# A nanobody against a BolA family protein

The target was a BolA protein family transcriptional regulator from Burkholderiales. The site on it was a largely helical surface, rich in arginine, with a strand alongside. The binder was a nanobody of 113 residues. Every structure and binding effect described here came from computation, and none was measured in a laboratory.

Target sequence: MNTLAITAPNMEQRLREKLTPTALQVLDESHAHDGHAGANGTGFGTHFRVRIASPMFTGLPRVRQHRLVYDALQEFIDRGAHAIAIEIL

Starting nanobody: QVQLQESGGGLVQAGGSLRLSCAASGNTSRFNDVGWYRQAPGKEREFVAAILWSGIGFYADSVKGRFTISRDNAKNTVYLQMNSLKPEDTAVYYCASDDLDYWGQGTQVTVSS

Modelled complex:
Amino acid sequence: MNTLAITAPNMEQRLREKLTPTALQVLDESHAHDGHAGANGTGFGTHFRVRIASPMFTGLPRVRQHRLVYDALQEFIDRGAHAIAIEIL
Amino acid sequence: QVQLQESGGGLVQAGGSLRLSCAASGNTSRFNDVGWYRQAPGKEREFVAAILWSGIGFYADSVKGRFTISRDNAKNTVYLQMNSLKPEDTAVYYCASDDLDYWGQGTQVTVSS
Repeated sequence: MNTLAITAPNMEQRLREKLTPTALQVLDESHAHDGHAGANGTGFGTHFRVRIASPMFTGLPRVRQHRLVYDALQEFIDRGAHAIAIEIL
Repeated sequence: QVQLQESGGGLVQAGGSLRLSCAASGNTSRFNDVGWYRQAPGKEREFVAAILWSGIGFYADSVKGRFTISRDNAKNTVYLQMNSLKPEDTAVYYCASDDLDYWGQGTQVTVSS
């Protein structure tokens, strides 16, 4: 069984594979969470910001653009990445 | 084909709160990801907030921290809790399907100073 680590580099690789971005940055912002929730079962990266531009967003409403990003990251979300803020560039 | 109906609008003083509802009927299989939009007189309609079928919500910068979107999938209803309302929030609020093909009739929100 191959367990995928919830890290910014792994999320960037998945986004590049699925959405062919023309600009991409994933920021791990989990440190703002450490004083409260780190010991409560989320000892891994839990808060991320995704800044992304992709030709696949052309012509789509904002909700559909966000949906594409969240779908691409679904495996990470399933494993505990639960606070992902998306900025469509 | 889905039908959407907003409710919960009204007149409220600045600093007050309102809770809007968007109820779906008909072909609710199209009631997956839902967005809230607003339009003030003489202005373009603008995005306010949306919620995905999974429960993930996201917001326009102008409302972050003041508005909270949620859903009750058993009732096919999406809610927009609007706190700390400002006169600038005065508009007709609409809910819409993710493809923007289906819209509610709108509910008026008026925030007085």

Numbering runs sequentially along each chain, without an antibody scheme. In the starting model, the nanobody's CDR2 lay against target V63, H66, R67 and Y70. Binder D33 in CDR1 formed a salt bridge with target R67, while D98 and D99 in CDR3 paired with target R64. Each variant was compared with its parent, the best design up to that point.

## CDR2 and the target helix

We began with S54D, at a CDR2 serine that had no steady contact with the target. Versus the parent, this variant was probably a far weaker binder. It had no reliable binding pose, so there were no contacts to explain why.

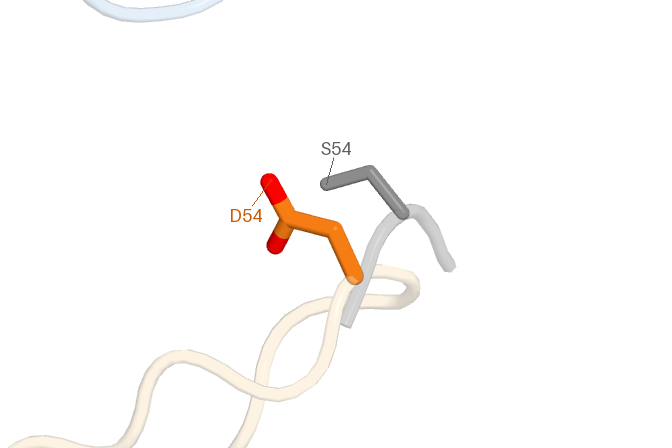
S54D in close-up, with no target residue near enough to draw; throughout the close-ups, old side chains are gray, new ones orange and target residues blue. The close-ups each come from a single predicted structure, whose polar contacts are dashed; the text goes by what most predictions agree on, which may be fewer bonds.

Next, I56F replaced a CDR2 isoleucine that rested on target Y70. The edit was predicted to disfavor binding. The complex could not be modelled with confidence, which left it unclear how the larger ring would sit.

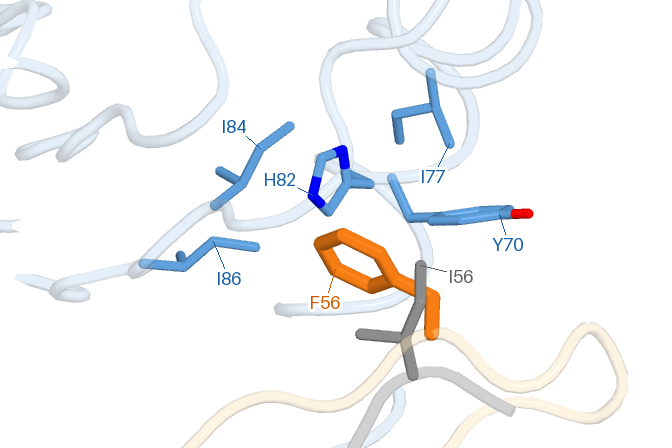
I56F with target Y70, I77, H82, I84 and I86.

F58T changed the CDR2 ring that lay across target R62, V63 and H66. The computed outcome was strongly negative for binding. No dependable pose emerged, but a small, polar threonine presumably could not cover the surface that phenylalanine had.

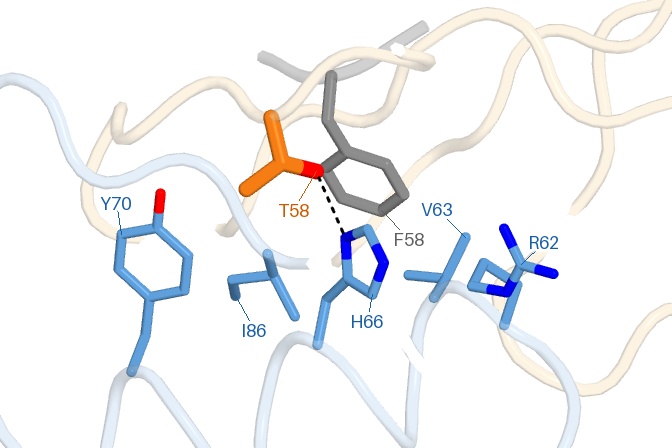
F58T with target R62, V63, H66, Y70 and I86.

Then S54D and I56F came together, at the free serine and the isoleucine on target Y70. Swapping in both was expected to leave a much weaker binder. As with each edit alone, the pose was uncertain.

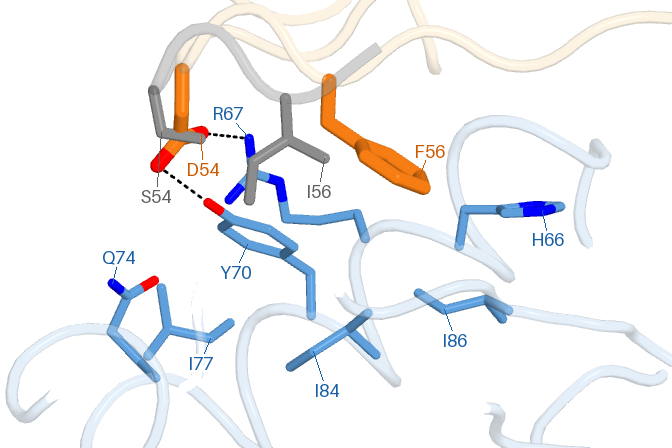
S54D and I56F with target H66, R67, Y70, Q74, I77, I84 and I86.

A50G and W53R also came as a pair, both in CDR2. Binder A50 packed against target V63, and W53 only grazed target R67. What the pair produced was tighter predicted binding, and it became the parent. G50 barely reached V63, R53 still only grazed R67, and binder D33 stopped packing on R67. These contacts did not explain the gain, and neither edit could be credited alone. Removing bulk may have let the nanobody settle differently.

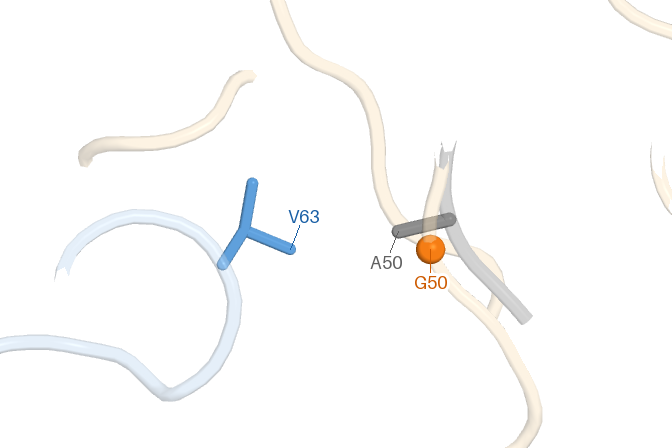
A50G with target V63.

## Around target P61 and V63

The following variant combined G35D in CDR1 with L100F in CDR3. Binder G35 brushed target V63, and L100 leaned on target P61. It was probably a far weaker binder than the parent, and had no trustworthy pose. A charge beside valine or a bulky ring against proline could each have been responsible.

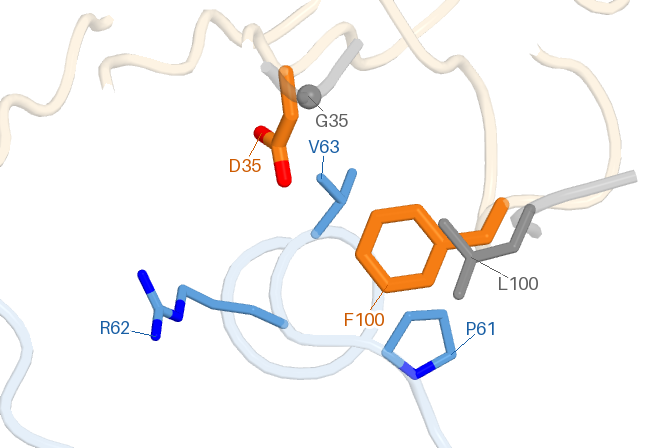
G35D and L100F with target P61, R62 and V63.

## CDR2 along target R67, Y70 and H66

S54D was now made on the parent carrying G50 and R53, where the serine still had no steady partner. The edit favored binding in the prediction and was carried forward. D54 formed a salt bridge with target R67 and packed on Y70, while binder D33 gained contact with target V63. Pairing a carboxylate with arginine likely supplied the benefit. Notice that the same edit had fared badly in the starting design: its value apparently depended on the changes at 50 and 53.

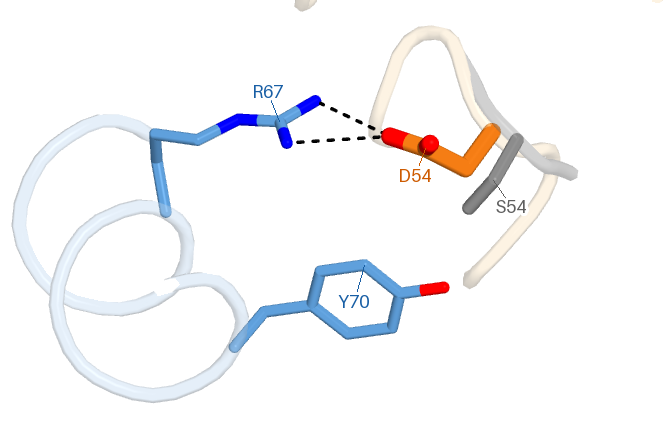
S54D with target R67 and Y70.

L52F came with the reversal D54S. Both old CDR2 residues touched target R67 and Y70, the aspartate through its salt bridge and packing. The computed outcome was about flat for binding, so the parent stayed. S54 lost those contacts and binder D33 left target V63, but F52 reached target H66 as well as R67 and Y70. The broader ring may have offset the lost bridge, though L52F was never tried alone.

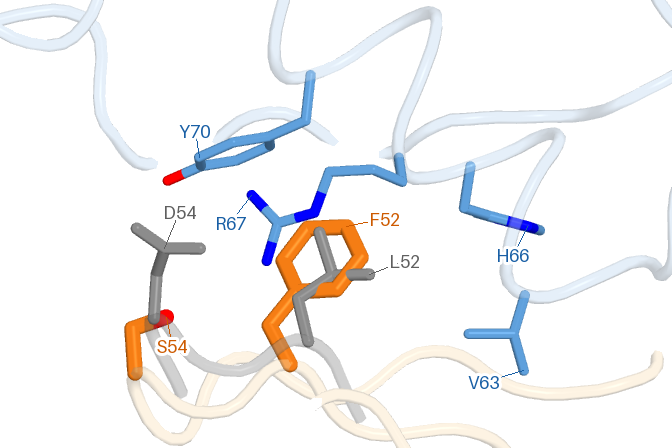
L52F and D54S with target V63, H66, R67 and Y70.

F58H altered the ring that, in this parent, packed on target V63 and H66. Swapping in histidine was expected to leave a weaker binder. H58 kept H66 and made hydrogen bonds to target R62 and the backbone of I86, but no longer packed on V63. Together with F58T, this suggested that the position needed a broad nonpolar face, and that new hydrogen bonds did not make up for losing it.

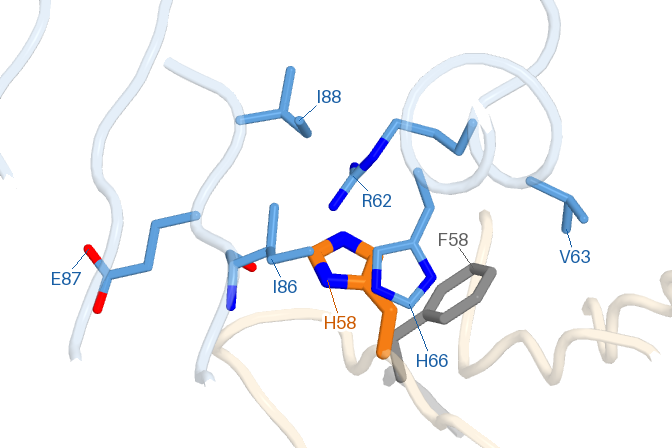
F58H with target R62, V63, H66, I86, E87 and I88.

## CDR1 and CDR2 across the helix

G35L added a side chain to the CDR1 glycine that skimmed target V63. What it produced was much weaker predicted binding, without a settled pose. Both variants that filled this position, with an acid or a hydrophobe, had fared badly, so there was probably little room for a side chain.

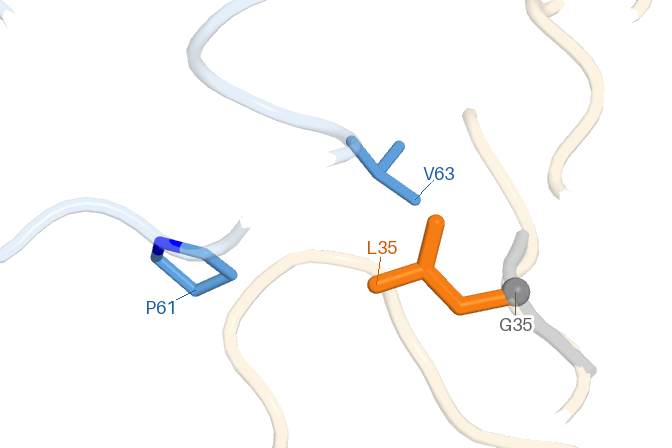
G35L laid onto the parent's pose, with target P61 and V63.

Next door, V34W enlarged a valine that hardly touched target V63. This variant was probably a far weaker binder than the parent. W34 made no better contact, and although binder R53 gained a hydrogen bond to target Q74, L52 lost its packing on R67 and D54 lost its salt bridge. The bulky ring may have disturbed the nanobody enough to shift CDR2.

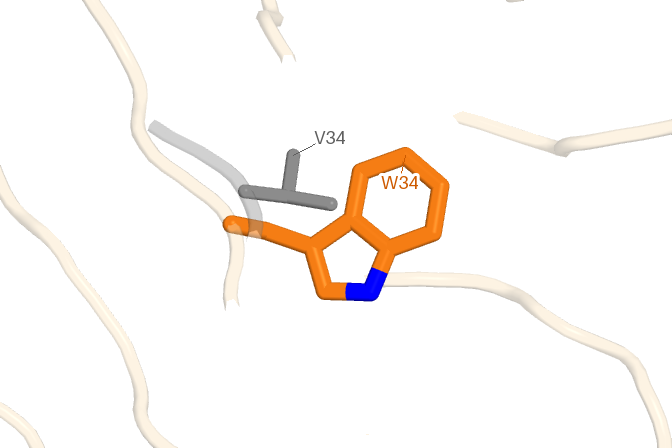
V34W, with no target residue near enough to draw.

D54F replaced the aspartate that bridged to target R67 and packed on Y70. The edit was predicted to disfavor binding strongly. F54 merely brushed Y70 and the bridge was gone, although binder D33 regained packing on R67. A large nonpolar ring seemed a poor substitute for a short acid facing an arginine.

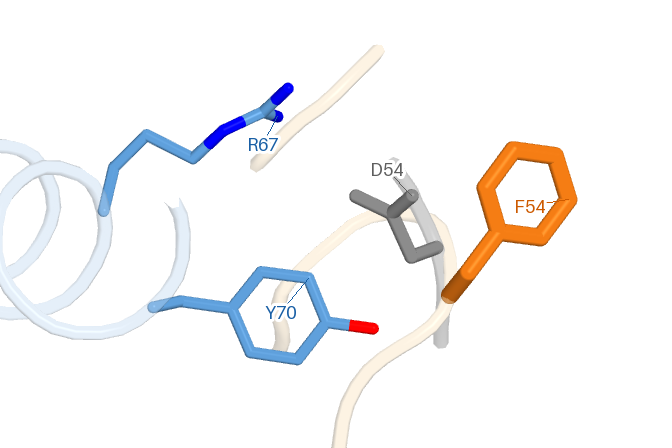
D54F with target R67 and Y70.

V34L was a milder change to the CDR1 valine at the fringe of target V63. The computed outcome was essentially flat, and the parent was retained. L34 touched V63 just as faintly. The position apparently tolerated a modest aliphatic change, though not the bulk of tryptophan.

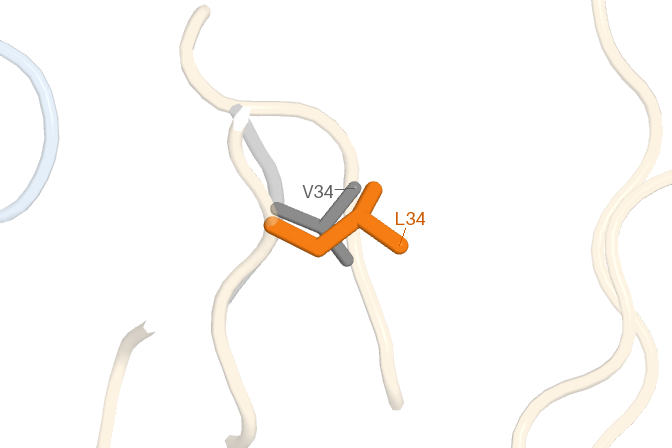
V34L, with no target residue near enough to draw.

## CDR2 beside target Y70

I56F was then made on the parent carrying G50, R53 and D54, where the isoleucine packed on target Y70. Swapping in phenylalanine was expected to leave a stronger binder, and this became the new parent. F56 kept Y70 and extended to I84 and I86 on the target's strand, while binder D33 lost contact with target V63. The ring likely helped by covering a hydrophobic patch between helix and strand. It had hurt in the starting design, with or without D54, so it too seemed to need the changes at 50 and 53.

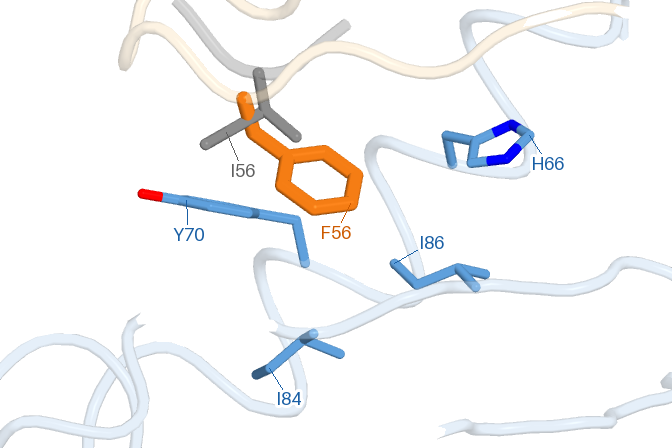
I56F with target H66, Y70, I84 and I86.

## The outer part of CDR1

T28I and N32G together changed CDR1 residues with no lasting target contact. What they produced was more or less unaltered predicted binding, and they were not kept. Neither new residue engaged the target, and binder F56 lost its packing on target I84 without evident cost.

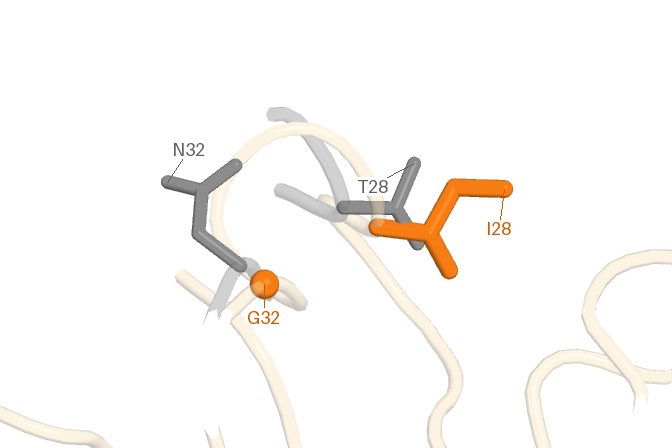
T28I and N32G, with no target residue near enough to draw.

N32G alone removed the side chain of that unengaged asparagine. The variant was probably about as good a binder as the parent, which stayed. G32 had no steady contact either, so the side chain likely contributed little.

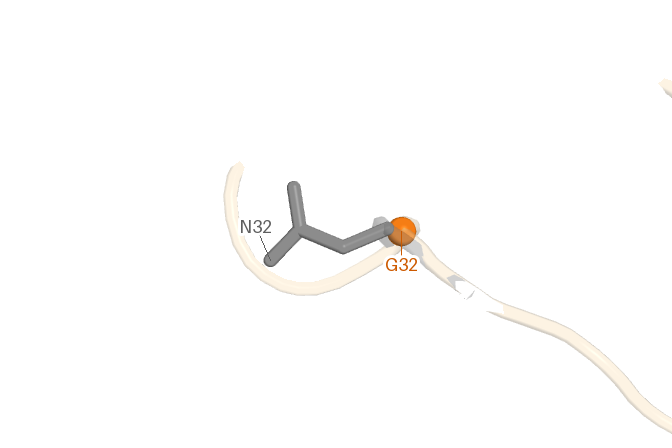
N32G, with no target residue near enough to draw.

T28I alone made the unengaged threonine more hydrophobic. Its predicted influence on binding was roughly neutral, and the parent again stayed. I28 found no steady partner, and a new backbone hydrogen bond between binder Y59 and target R62 brought no clear benefit.

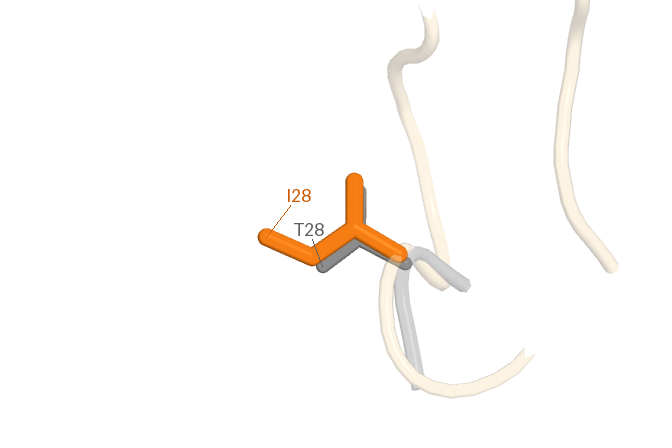
T28I, with no target residue near enough to draw.

## What the target wanted

The best design carried A50G, W53R, S54D and I56F. It was predicted to bind far better than the start, with a confidently modelled interface.

Final nanobody: QVQLQESGGGLVQAGGSLRLSCAASGNTSRFNDVGWYRQAPGKEREFVAGILRDGFGFYADSVKGRFTISRDNAKNTVYLQMNSLKPEDTAVYYCASDDLDYWGQGTQVTVSS

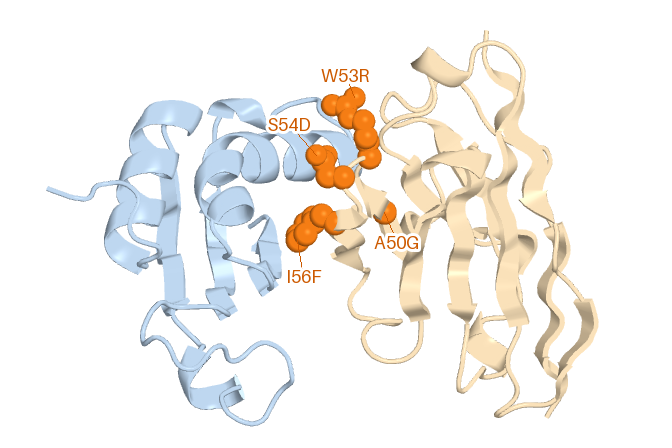
The whole final complex, with the target pale blue, the binder pale orange and the side chains that differ from the start as orange spheres.

The predictions favored acids facing the target's arginines: binder D33 and D54 at R67, and D98 at R64. Alongside them, they favored nonpolar packing, with binder F58 on target V63 and H66, F56 across Y70, I84 and I86, and leucine or possibly phenylalanine at 52 on R67 and Y70. Binder F47 on target R62 and L100 on P61 completed the interface, though neither was varied alone, nor were D33 and D98.

They also favored glycine at binder 35 and a modest aliphatic residue at 34, while 28 and 32 mattered little. The things to avoid were polar replacements at 58, phenylalanine at 54, tryptophan at 34 and added bulk at 35. Finally, context mattered: D54 and F56 improved predicted binding only once G50 and R53 were in place.